Biochemist: The target is a bacterial GATA-type domain-containing protein, or possibly one domain of it: MGHNDHMEDDGFNDFLQEVLNGESLEKATEGITKLVIDKGVNSLSEKQRYVFKRDVLDVYTIDGCTRCESPVPWSEMYAATDNGGLCNYCWHMSEKIKHE

The starting binder is an antibody Fv: VH: QVQLVQSGAEVKKPGASVKVSCKGSGYEFLLYKLHWVRQAPGQRLEWIGEIELLVLKTKYNQKFKGRVTLTVDISASTAYMELSSLRSEDTAVYYCARGGRSKSAGFGIWGQGTLVTVSS VL: DVVMTQSPLSLPVTPGEPASISCRSSQSLLRSNGRNYLNWYLQKPGQSPQLLIYGASKRFSGVPDRFSGSGSGTDFTLKISRVEAEDVGVYYCMQNLEAPYTFGQGTKVEIK

This is the structural model for those sequences.
């Protein structure tokens, strides 16, 4: 499985599941997120898409790695929200620098 | 495979409208912005506008002054660009392109282009 | 609008030799987040544009490492370390910082 700078891989549903597992979402937001996992983004109404963007995507994704600016793959996205906004490569490089 | 497939060439008279389609496949269509870019013969590329598909938010190049409308048919994973009040200067190849998740990522996926010819 | 200016506009090359293309913007493309909003595209004859470089220096997936981008702020450079026959076409820089996004005039690279 290849991850690239434009996040063209799978892993989106796994990312959403990580959000569901790790966060206490509002009831409507939780339902919408589960619906996306079950039936895809296309199944959402216009109002549901707005909620999904505002309360899930805008909250739990970053606009690229804070170090290298590369798009963060879905498989790395939830961890990136907890590690200061770093892709796995830049997180690894950051950890190497800290070791003494 | 990730791809954008556009509708076929169009020949129009001045004053008419044209609607170019762009169908996305192989990825989550609504999660990305779609951009429209044109290229008149022998000219540089020119950005027309973008649509944030998830929430239907659009931005337009003011050069087109309300002549352009970007829309989507969600069930068909197909975006459209409509350009009205056509002029001979609008003769160009029209491209759709997908932006990346990051703003700085640029346009990594392009449609094959649609030639629009405006002639009397 | 941000004006993008390329030089040279025509660049005849011999295969195997290096090539360098300059792009200048009328305002800084560097934001306070440390990112430059500058792309490079290649349009081969009869084809759609293809992304080569984004963020001034990051190679897009599948782009050979003979292509490199550098620069910051208002001055940017695309380099091809050893030009190959398939590299012919028109190269465009584009800024994606501020709408309307704008392209340079293009640099036509051709085999002499």
């Amino acid at each position: 499985m290849g991850h690239n700078d434009h996040m063209e891989d799978d892993g989106f549903n796994d990312f959403l599941q990580e959000v569901l597992n790790g966060e206490s979402l509002e009831k409507a937001t939780e339902g919408i997120t589960k619906l996306v996992i079950d039936k895809g983004v296309n199944s959402l109404s216009e109002k549901q898409r707005y909620v999904f963007k505002r309360d899930v995507l805008d909250v739990y994704t970053i606009d690229g790695c804070t170090r290298c600016e590369s798009p963060v793959p879905w498989s790395e996205m939830y961890a990136a929200t907890d590690n200061g906004g770093l892709c796995n490569y830049c997180w690894h490089m950051s950890e190497k620098i800290k070791h003494e | 495979q990730v791809q954008l497939v556009q509708s076929g060439a169009e020949v129009k008279k001045p004053g008419a409208s044209v609607k170019v389609s762009c169908k996305g496949s192989g990825y989550e269509f609504l999660l990305y912005k779609l951009h429209w870019v044109r290229q008149a013969p022998g000219q540089r590329l020119e950005w027309i506008g973008e649509i944030e598909l998830l929430v239907l938010k659009t931005k337009y190049n003011q050069k087109f002054k309300g002549r352009v409308t970007l829309t989507v048919d969600i069930s068909a994973s197909t975006a459209y660009m409509e350009l009205s009040s056509l002029r001979s200067e609008d003769t160009a190849v029209y491209y759709c392109a997908r932006g990346g998740r990051s703003k700085s990522a640029g346009f990594g996926i392009w449609g094959q282009g649609t030639l629009v010819t405006v002639s009397s | 609008d941000v004006v993008m200016t390329q030089s040279p506009l025509s660049l005849p090359v011999t295969p195997g030799e290096p090539a360098s293309i300059s792009c200048r913007s009328s305002q800084s493309l560097l934001r306070s987040n440390g990112r430059n909003y500058l792309n490079w595209y290649l349009q081969k004859p009869g084809q759609s544009p293809q992304l080569l470089i984004y963020g001034a220096s990051k190679r897009f997936s599948g782009v050979p490492d003979r292509f490199s981008g550098s620069g910051s702020g208002t001055d940017f450079t695309l380099k091809i370390s050893r030009v190959e026959a398939e590299d012919v076409g028109v190269y465009y820089c584009m800024q994606n910082l501020e709408a309307p996004y704008t392209f340079g005039q293009g640099t036509k690279v051709e085999i002499k």

Where do they meet?

Structural biologist: All structures and outcomes here are computed predictions, not measurements. Numbering is sequential along each chain, with HC and LC marking the binder's heavy and light chains. HC CDR1 and CDR2 lie against target helices bearing Phe12, Val41, Asn42, Arg49 and Lys53. HC CDR3 and LC CDR1 reach acidic target loops bearing Glu8, Asp63 and Glu69. Each round modifies the incumbent, the best design so far.

Biochemist: Could HC Ser102Asp boost affinity for the target?

Structural biologist: Yes, predicted binding improves, and this becomes the incumbent. In CDR3, the serine rests against target Asp63, and so does the aspartate, bringing two negative charges together. HC Val55 gains contact with target Tyr50, while HC Lys103 loses its backbone hydrogen bond to target Asp63. Like charges normally repel, so the local contacts don't explain the gain.

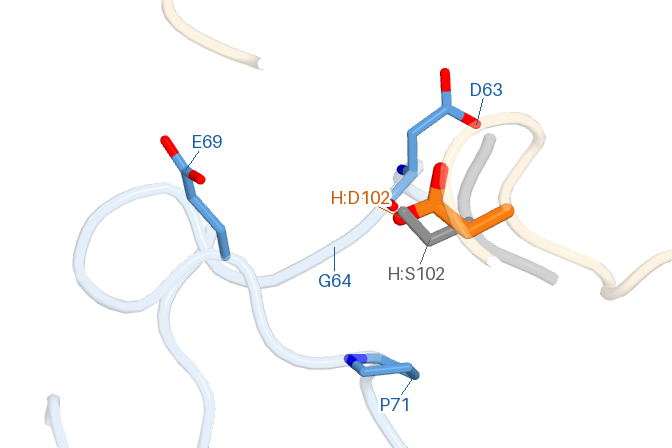
HC Ser102Asp, with the old side chain gray, the new one orange, and target Asp63, Gly64, Glu69 and Pro71 blue. Here and below, any dashes link polar atoms that lie close in one sampled model; only those that persist from model to model count as bonds in the text.

Biochemist: Is HC Leu54Trp a stronger or weaker binder than the incumbent?

Structural biologist: Far weaker, by prediction. This CDR2 leucine lies against target Arg49 and Lys53, and its backbone hydrogen-bonds to that arginine. With tryptophan, the complex cannot be modelled reliably. The large ring may not fit, but that is an inference.

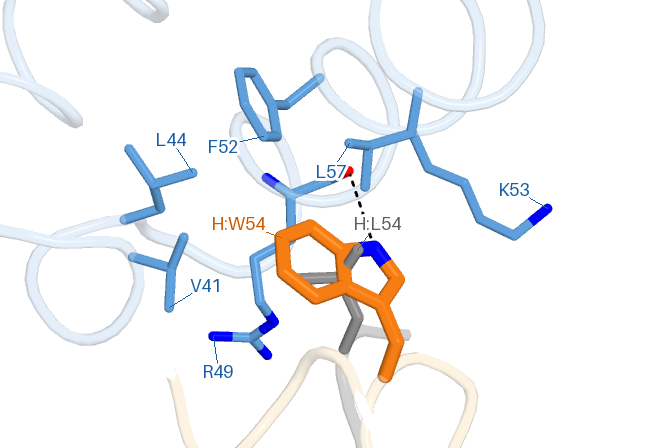
HC Leu54Trp beside target Arg49, Phe52, Lys53 and Leu57.

Biochemist: How would you rate HC Leu54Thr?

Structural biologist: Harmful to predicted binding. Threonine keeps the backbone hydrogen bond but loses the packing against target Arg49 and Lys53. Both have long hydrocarbon stems beneath their charged tips, which leucine probably covers better than a short, polar side chain can.

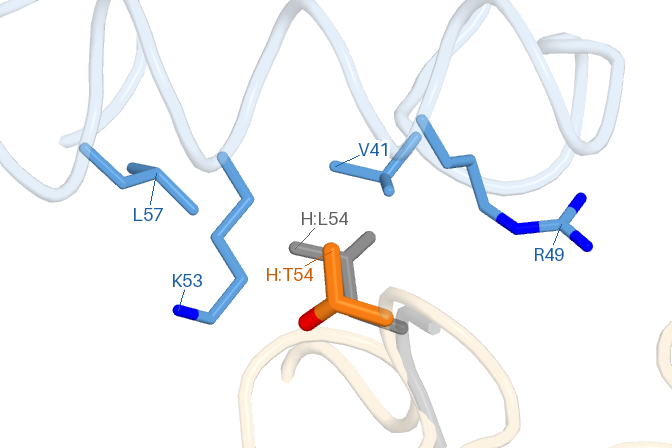
HC Leu54Thr with target Val41, Arg49, Lys53 and Leu57.

Biochemist: Give me a call on LC Arg35Lys: keep, cut or indifferent?

Structural biologist: Cut; computed binding worsens. The CDR1 arginine hydrogen-bonds to the backbone of target Asp63 and Gly64 and leans on Gly64 and Glu69. Lysine retains only the bond to Asp63, suggesting that positive charge cannot replace arginine's spread of hydrogen-bond donors. Elsewhere, HC Ile74 gains a hydrogen bond to target Asn42, and HC Arg101 loses one to target Val72.

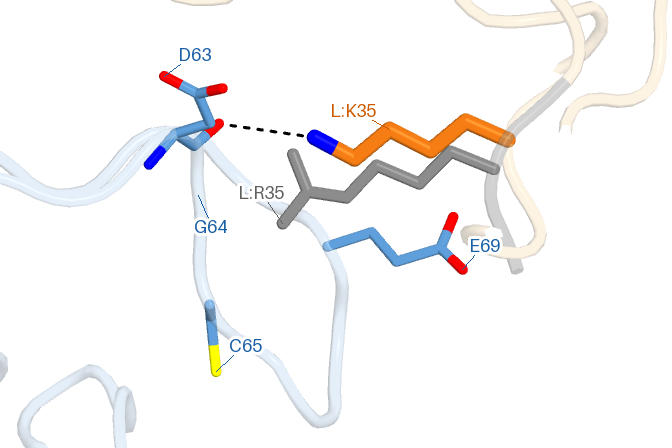
LC Arg35Lys near target Asp63, Gly64, Cys65 and Glu69.

Biochemist: Does HC Asp102Arg improve, impair or maintain binding?

Structural biologist: It is predicted to impair it greatly. Arginine removes the like-charge pairing with target Asp63 and extends to target Gly64, Pro71 and the backbone of Glu69. But the binder shifts, and HC Arg98 loses its salt bridge to target Glu8, although LC Arg35 gains one to target Asp63. The rearrangement may cost more than the added contacts repay.

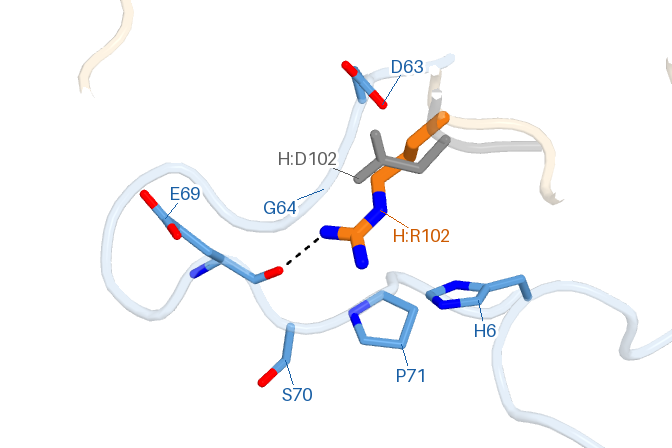
HC Asp102Arg among target Asp63, Gly64, Glu69 and Pro71.

Biochemist: Should I expect HC Leu54Glu to boost binding?

Structural biologist: No, expect a steep decline. An acid might seem a natural partner for target Arg49 and Lys53, yet no trustworthy bound arrangement emerges. That fits the idea that leucine supplies nonpolar contact, which an opposite charge cannot replace.

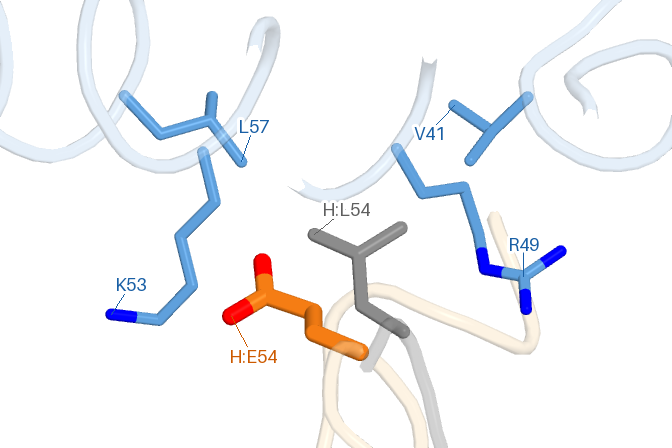
HC Leu54Glu alongside target Val41, Arg49, Lys53 and Leu57.

Biochemist: Could LC Lys58Asn raise affinity?

Structural biologist: Yes, modelled binding improves, and the substitution joins the incumbent. The CDR2 lysine hydrogen-bonds to the backbone of target Cys68 and lies against Glu69. Asparagine instead hydrogen-bonds directly to Glu69. A short amide may suit this loop because it gives up less freedom on binding than a long, flexible lysine.

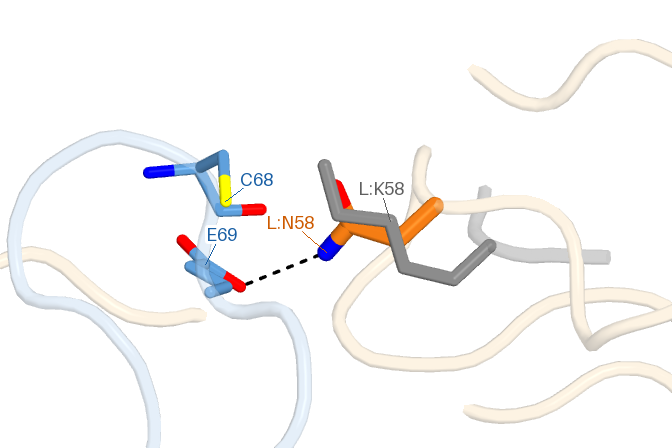
LC Lys58Asn with target Cys68 and Glu69.

Biochemist: Is LC Arg35Ser stronger or weaker than that incumbent?

Structural biologist: Much weaker, as computed. Here arginine bonds to the backbone of target Asp63, Gly64 and Cys65 and touches Glu69. Serine offers only a hydrogen bond to Glu69. As with lysine, a looser hold on the loop's backbone is the probable cost.

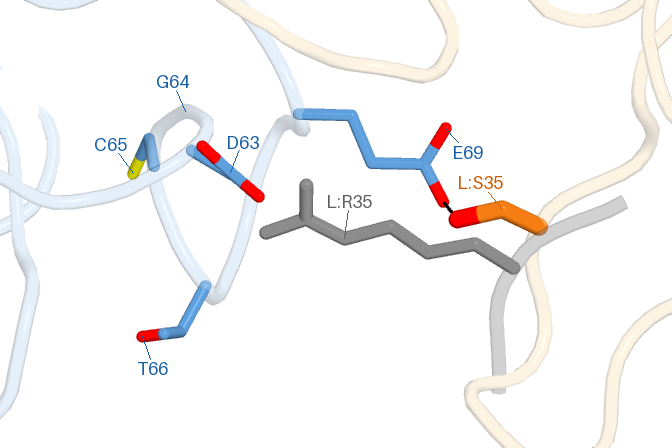
LC Arg35Ser beside target Asp63, Gly64, Cys65 and Glu69.

Biochemist: Rate HC Tyr32Leu for me.

Structural biologist: Very harmful, the prediction says. This CDR1 tyrosine both hydrogen-bonds to target Asp9 and sits against it. Leucine, lacking the ring and hydroxyl, makes no lasting contact. HC Val2 and HC Arg98 also lose their contacts with target Glu8, and LC Arg35 its bond to target Asp63, so tyrosine may help position the wider interface.

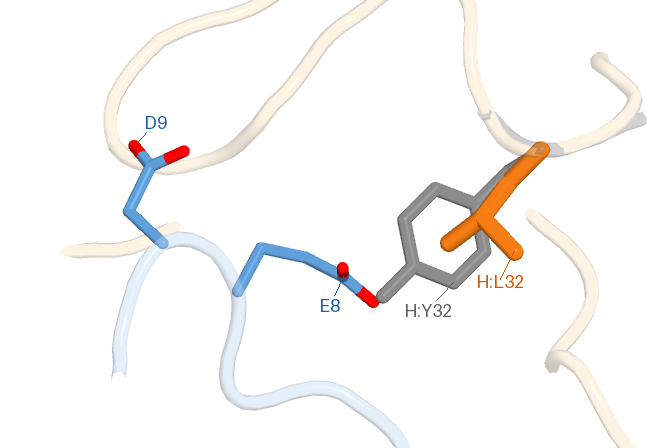
HC Tyr32Leu near target Glu8 and Asp9.

Biochemist: Keep, cut or indifferent on LC Tyr54Asp?

Structural biologist: Cut; predicted binding falls. This framework tyrosine only grazes target Glu69, Ser70 and Pro71, and aspartate finds no stable partner. LC Arg35 loses its bonds to target Gly64 and Cys65, and HC Val2 leaves target Glu8. The ring may support neighbouring contacts, or an acid may be unwelcome near target Glu69.

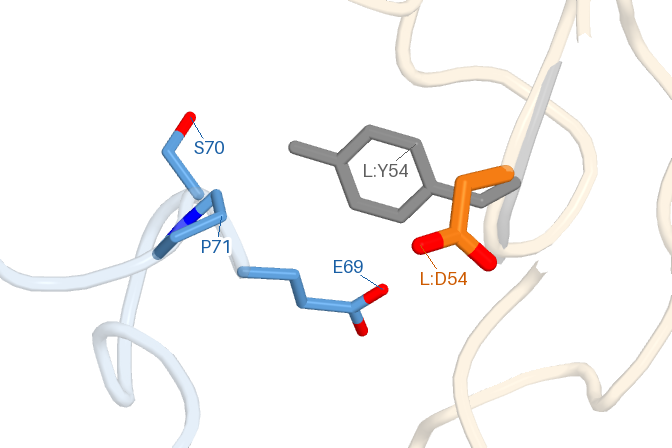
LC Tyr54Asp with target Glu69, Ser70 and Pro71.

Biochemist: Estimate the combined effect of HC Leu54Gln, HC Leu56Gln and HC Arg98His.

Structural biologist: They severely impair computed binding, and the binder's placement becomes uncertain. The round replaces the leucine covering target Arg49 and Lys53, another that brushes Arg49, and the arginine paired with target Glu8. Glutamine is polar and histidine mostly uncharged, so packing and charge pairing could both suffer, but the blame cannot be divided.

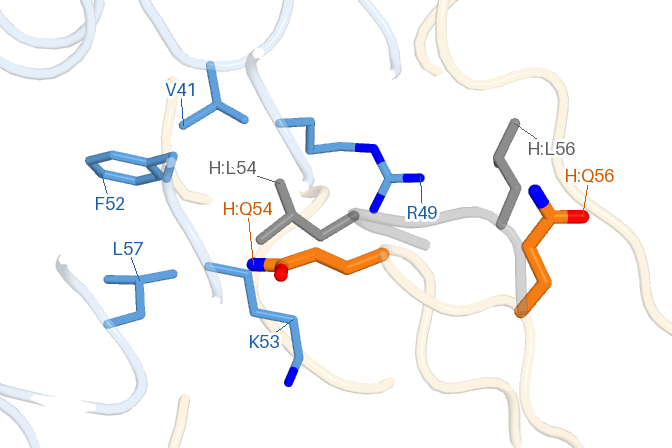
HC Leu54Gln and HC Leu56Gln beside target Arg49, Phe52 and Lys53.

Biochemist: Should I expect a boost from HC Leu54Tyr with LC Tyr54Gln and LC Asn58Val?

Structural biologist: No, expect a large decline. HC Tyr54 touches target Val41 and Leu57 as well as Arg49 and Lys53, but LC Gln54 merely skims target Pro71, and LC Val58 loses the hydrogen bond to target Glu69. The binder moves, taking HC Glu28 from target Asp9 to Phe12 and Val41, and HC Val2 off target Glu8. Any of the substitutions could contribute.

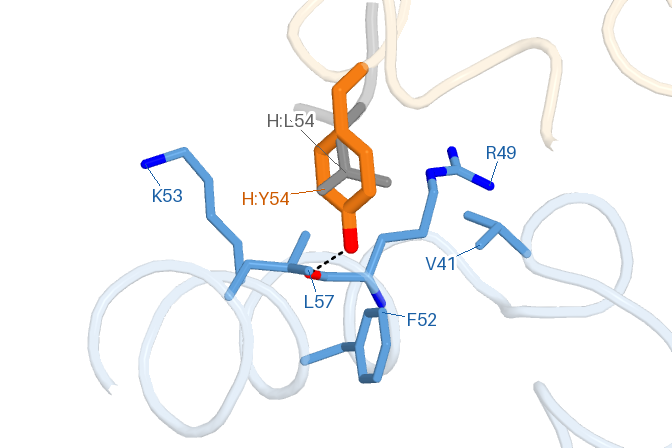
HC Leu54Tyr among target Val41, Arg49, Lys53 and Leu57.

Biochemist: Could LC Asn58Phe strengthen binding?

Structural biologist: No, it reduces predicted binding. Phenylalanine lies against target Cys68 and Glu69 but cannot make asparagine's hydrogen bond. This spot appears to favor a compact polar partner over added nonpolar surface.

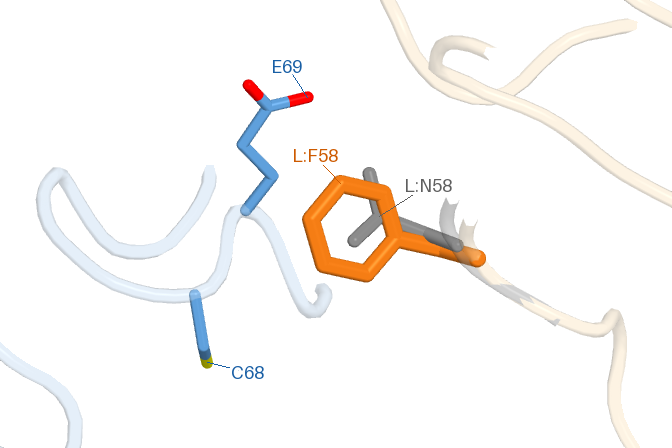
LC Asn58Phe next to target Cys68 and Glu69.

Biochemist: Is HC Val55Pro stronger or weaker than the incumbent?

Structural biologist: Far weaker in the prediction. The valine rests on target Lys53, whereas the proline variant has no dependable docked structure. Proline restricts the backbone and removes its amide hydrogen, so it may distort CDR2 right beside HC Leu54.

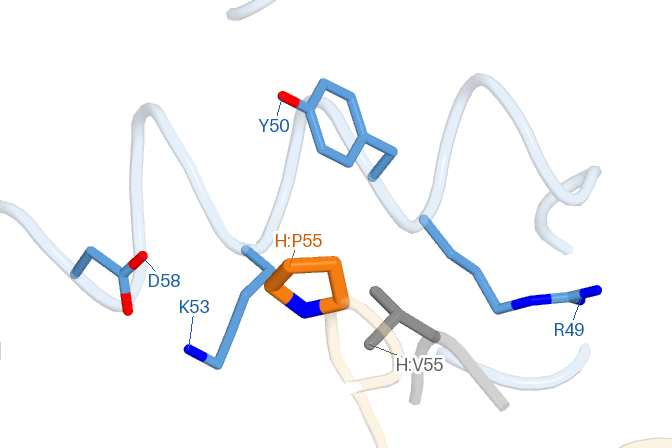
HC Val55Pro with target Arg49, Tyr50, Lys53 and Asp58.

Biochemist: How do you rate HC Gly26Gln, HC Leu30Ile and HC Leu54Met together?

Structural biologist: Very harmful to modelled binding. In CDR1, glutamine loses glycine's faint contact with target Met7 and Glu8, while isoleucine keeps target Val41 but drops Asn42. Methionine preserves leucine's contacts and adds target Phe52 and Leu57. However, the binder shifts, and HC Glu28 and HC Tyr32 lose contacts with target Asp9. That loss may matter, though no single substitution can be blamed.

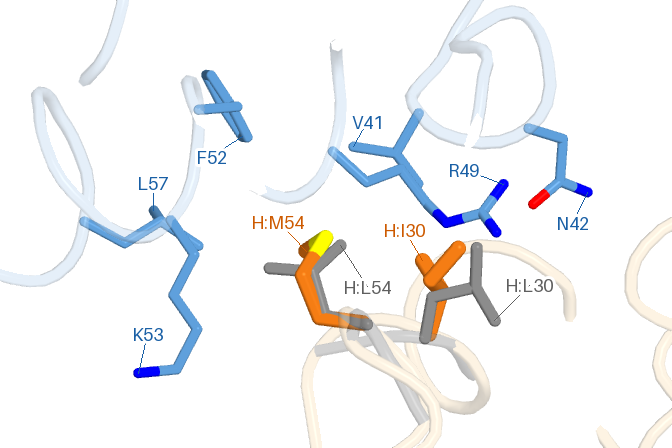
HC Leu54Met and HC Leu30Ile near target Val41, Asn42, Arg49 and Lys53.

Biochemist: Should I expect HC Lys103Glu, HC Ser104Leu and HC Ala105Val to boost binding?

Structural biologist: Yes, a boost is predicted, and all are carried forward. None of the old CDR3 residues holds a steady contact in the incumbent. Now leucine settles against target Glu69 and valine brushes target Pro71, while glutamate has no regular partner. Meanwhile, HC Asp102 again approaches the charge of target Asp63, and LC Arg35 loses its bonds to the backbone of target Asp63, Gly64 and Cys65. New nonpolar contact may outweigh those costs, but the credit belongs to the set.

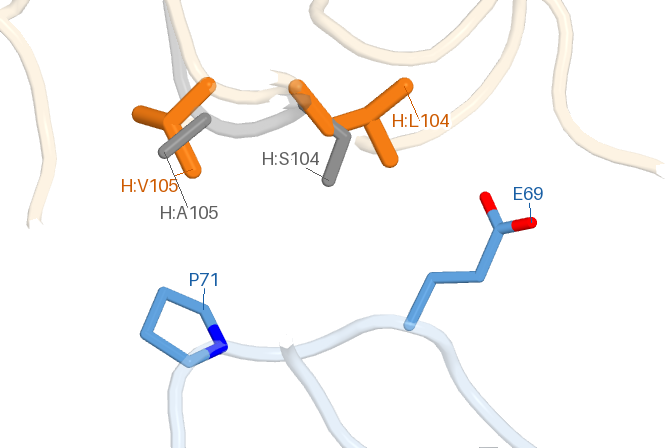
HC Ser104Leu and HC Ala105Val beside target Glu69 and Pro71.

Biochemist: Which design is best overall?

Structural biologist: The one carrying HC Ser102Asp, Lys103Glu, Ser104Leu and Ala105Val with LC Lys58Asn. It is predicted to bind far better than the start, with a confidently modelled interface. Its sequence is: VH: QVQLVQSGAEVKKPGASVKVSCKGSGYEFLLYKLHWVRQAPGQRLEWIGEIELLVLKTKYNQKFKGRVTLTVDISASTAYMELSSLRSEDTAVYYCARGGRDELVGFGIWGQGTLVTVSS VL: DVVMTQSPLSLPVTPGEPASISCRSSQSLLRSNGRNYLNWYLQKPGQSPQLLIYGASNRFSGVPDRFSGSGSGTDFTLKISRVEAEDVGVYYCMQNLEAPYTFGQGTKVEIK

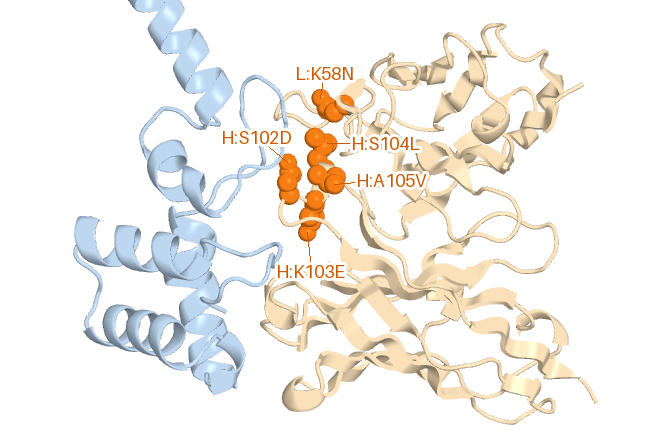
The final complex, with the target pale blue, the binder pale orange, and side chains that differ from the start as orange spheres.

Biochemist: So what does this target want from a binder?

Structural biologist: On the helices, the predictions favor medium-sized aliphatic side chains: HC Leu54 against target Arg49 and Lys53, with HC Val55 beside it. HC Leu30, Leu31 and Ile74 add packing, and HC Glu52 pairs with target Lys53, though none of these is tested alone. At target Glu8 and Asp9, they favor keeping HC Arg98's positive charge and HC Tyr32's hydrogen-bonding side chain, since several large declines come with lost contacts there.

Along the target loop from Asp63 to Pro71, they favor a short amide at LC 58, tyrosine at LC 54, aspartate at HC 102 despite its charge, and HC Glu103, Leu104 and Val105 as a group. LC Arg35 outperforms lysine and serine where tested, although its bonds to the target backbone are absent from the best design.

They argue against bulky, short polar or acidic replacements at HC 54, proline at HC 55, arginine at HC 102 and phenylalanine at LC 58, and against extra local contacts that come with a displaced binder.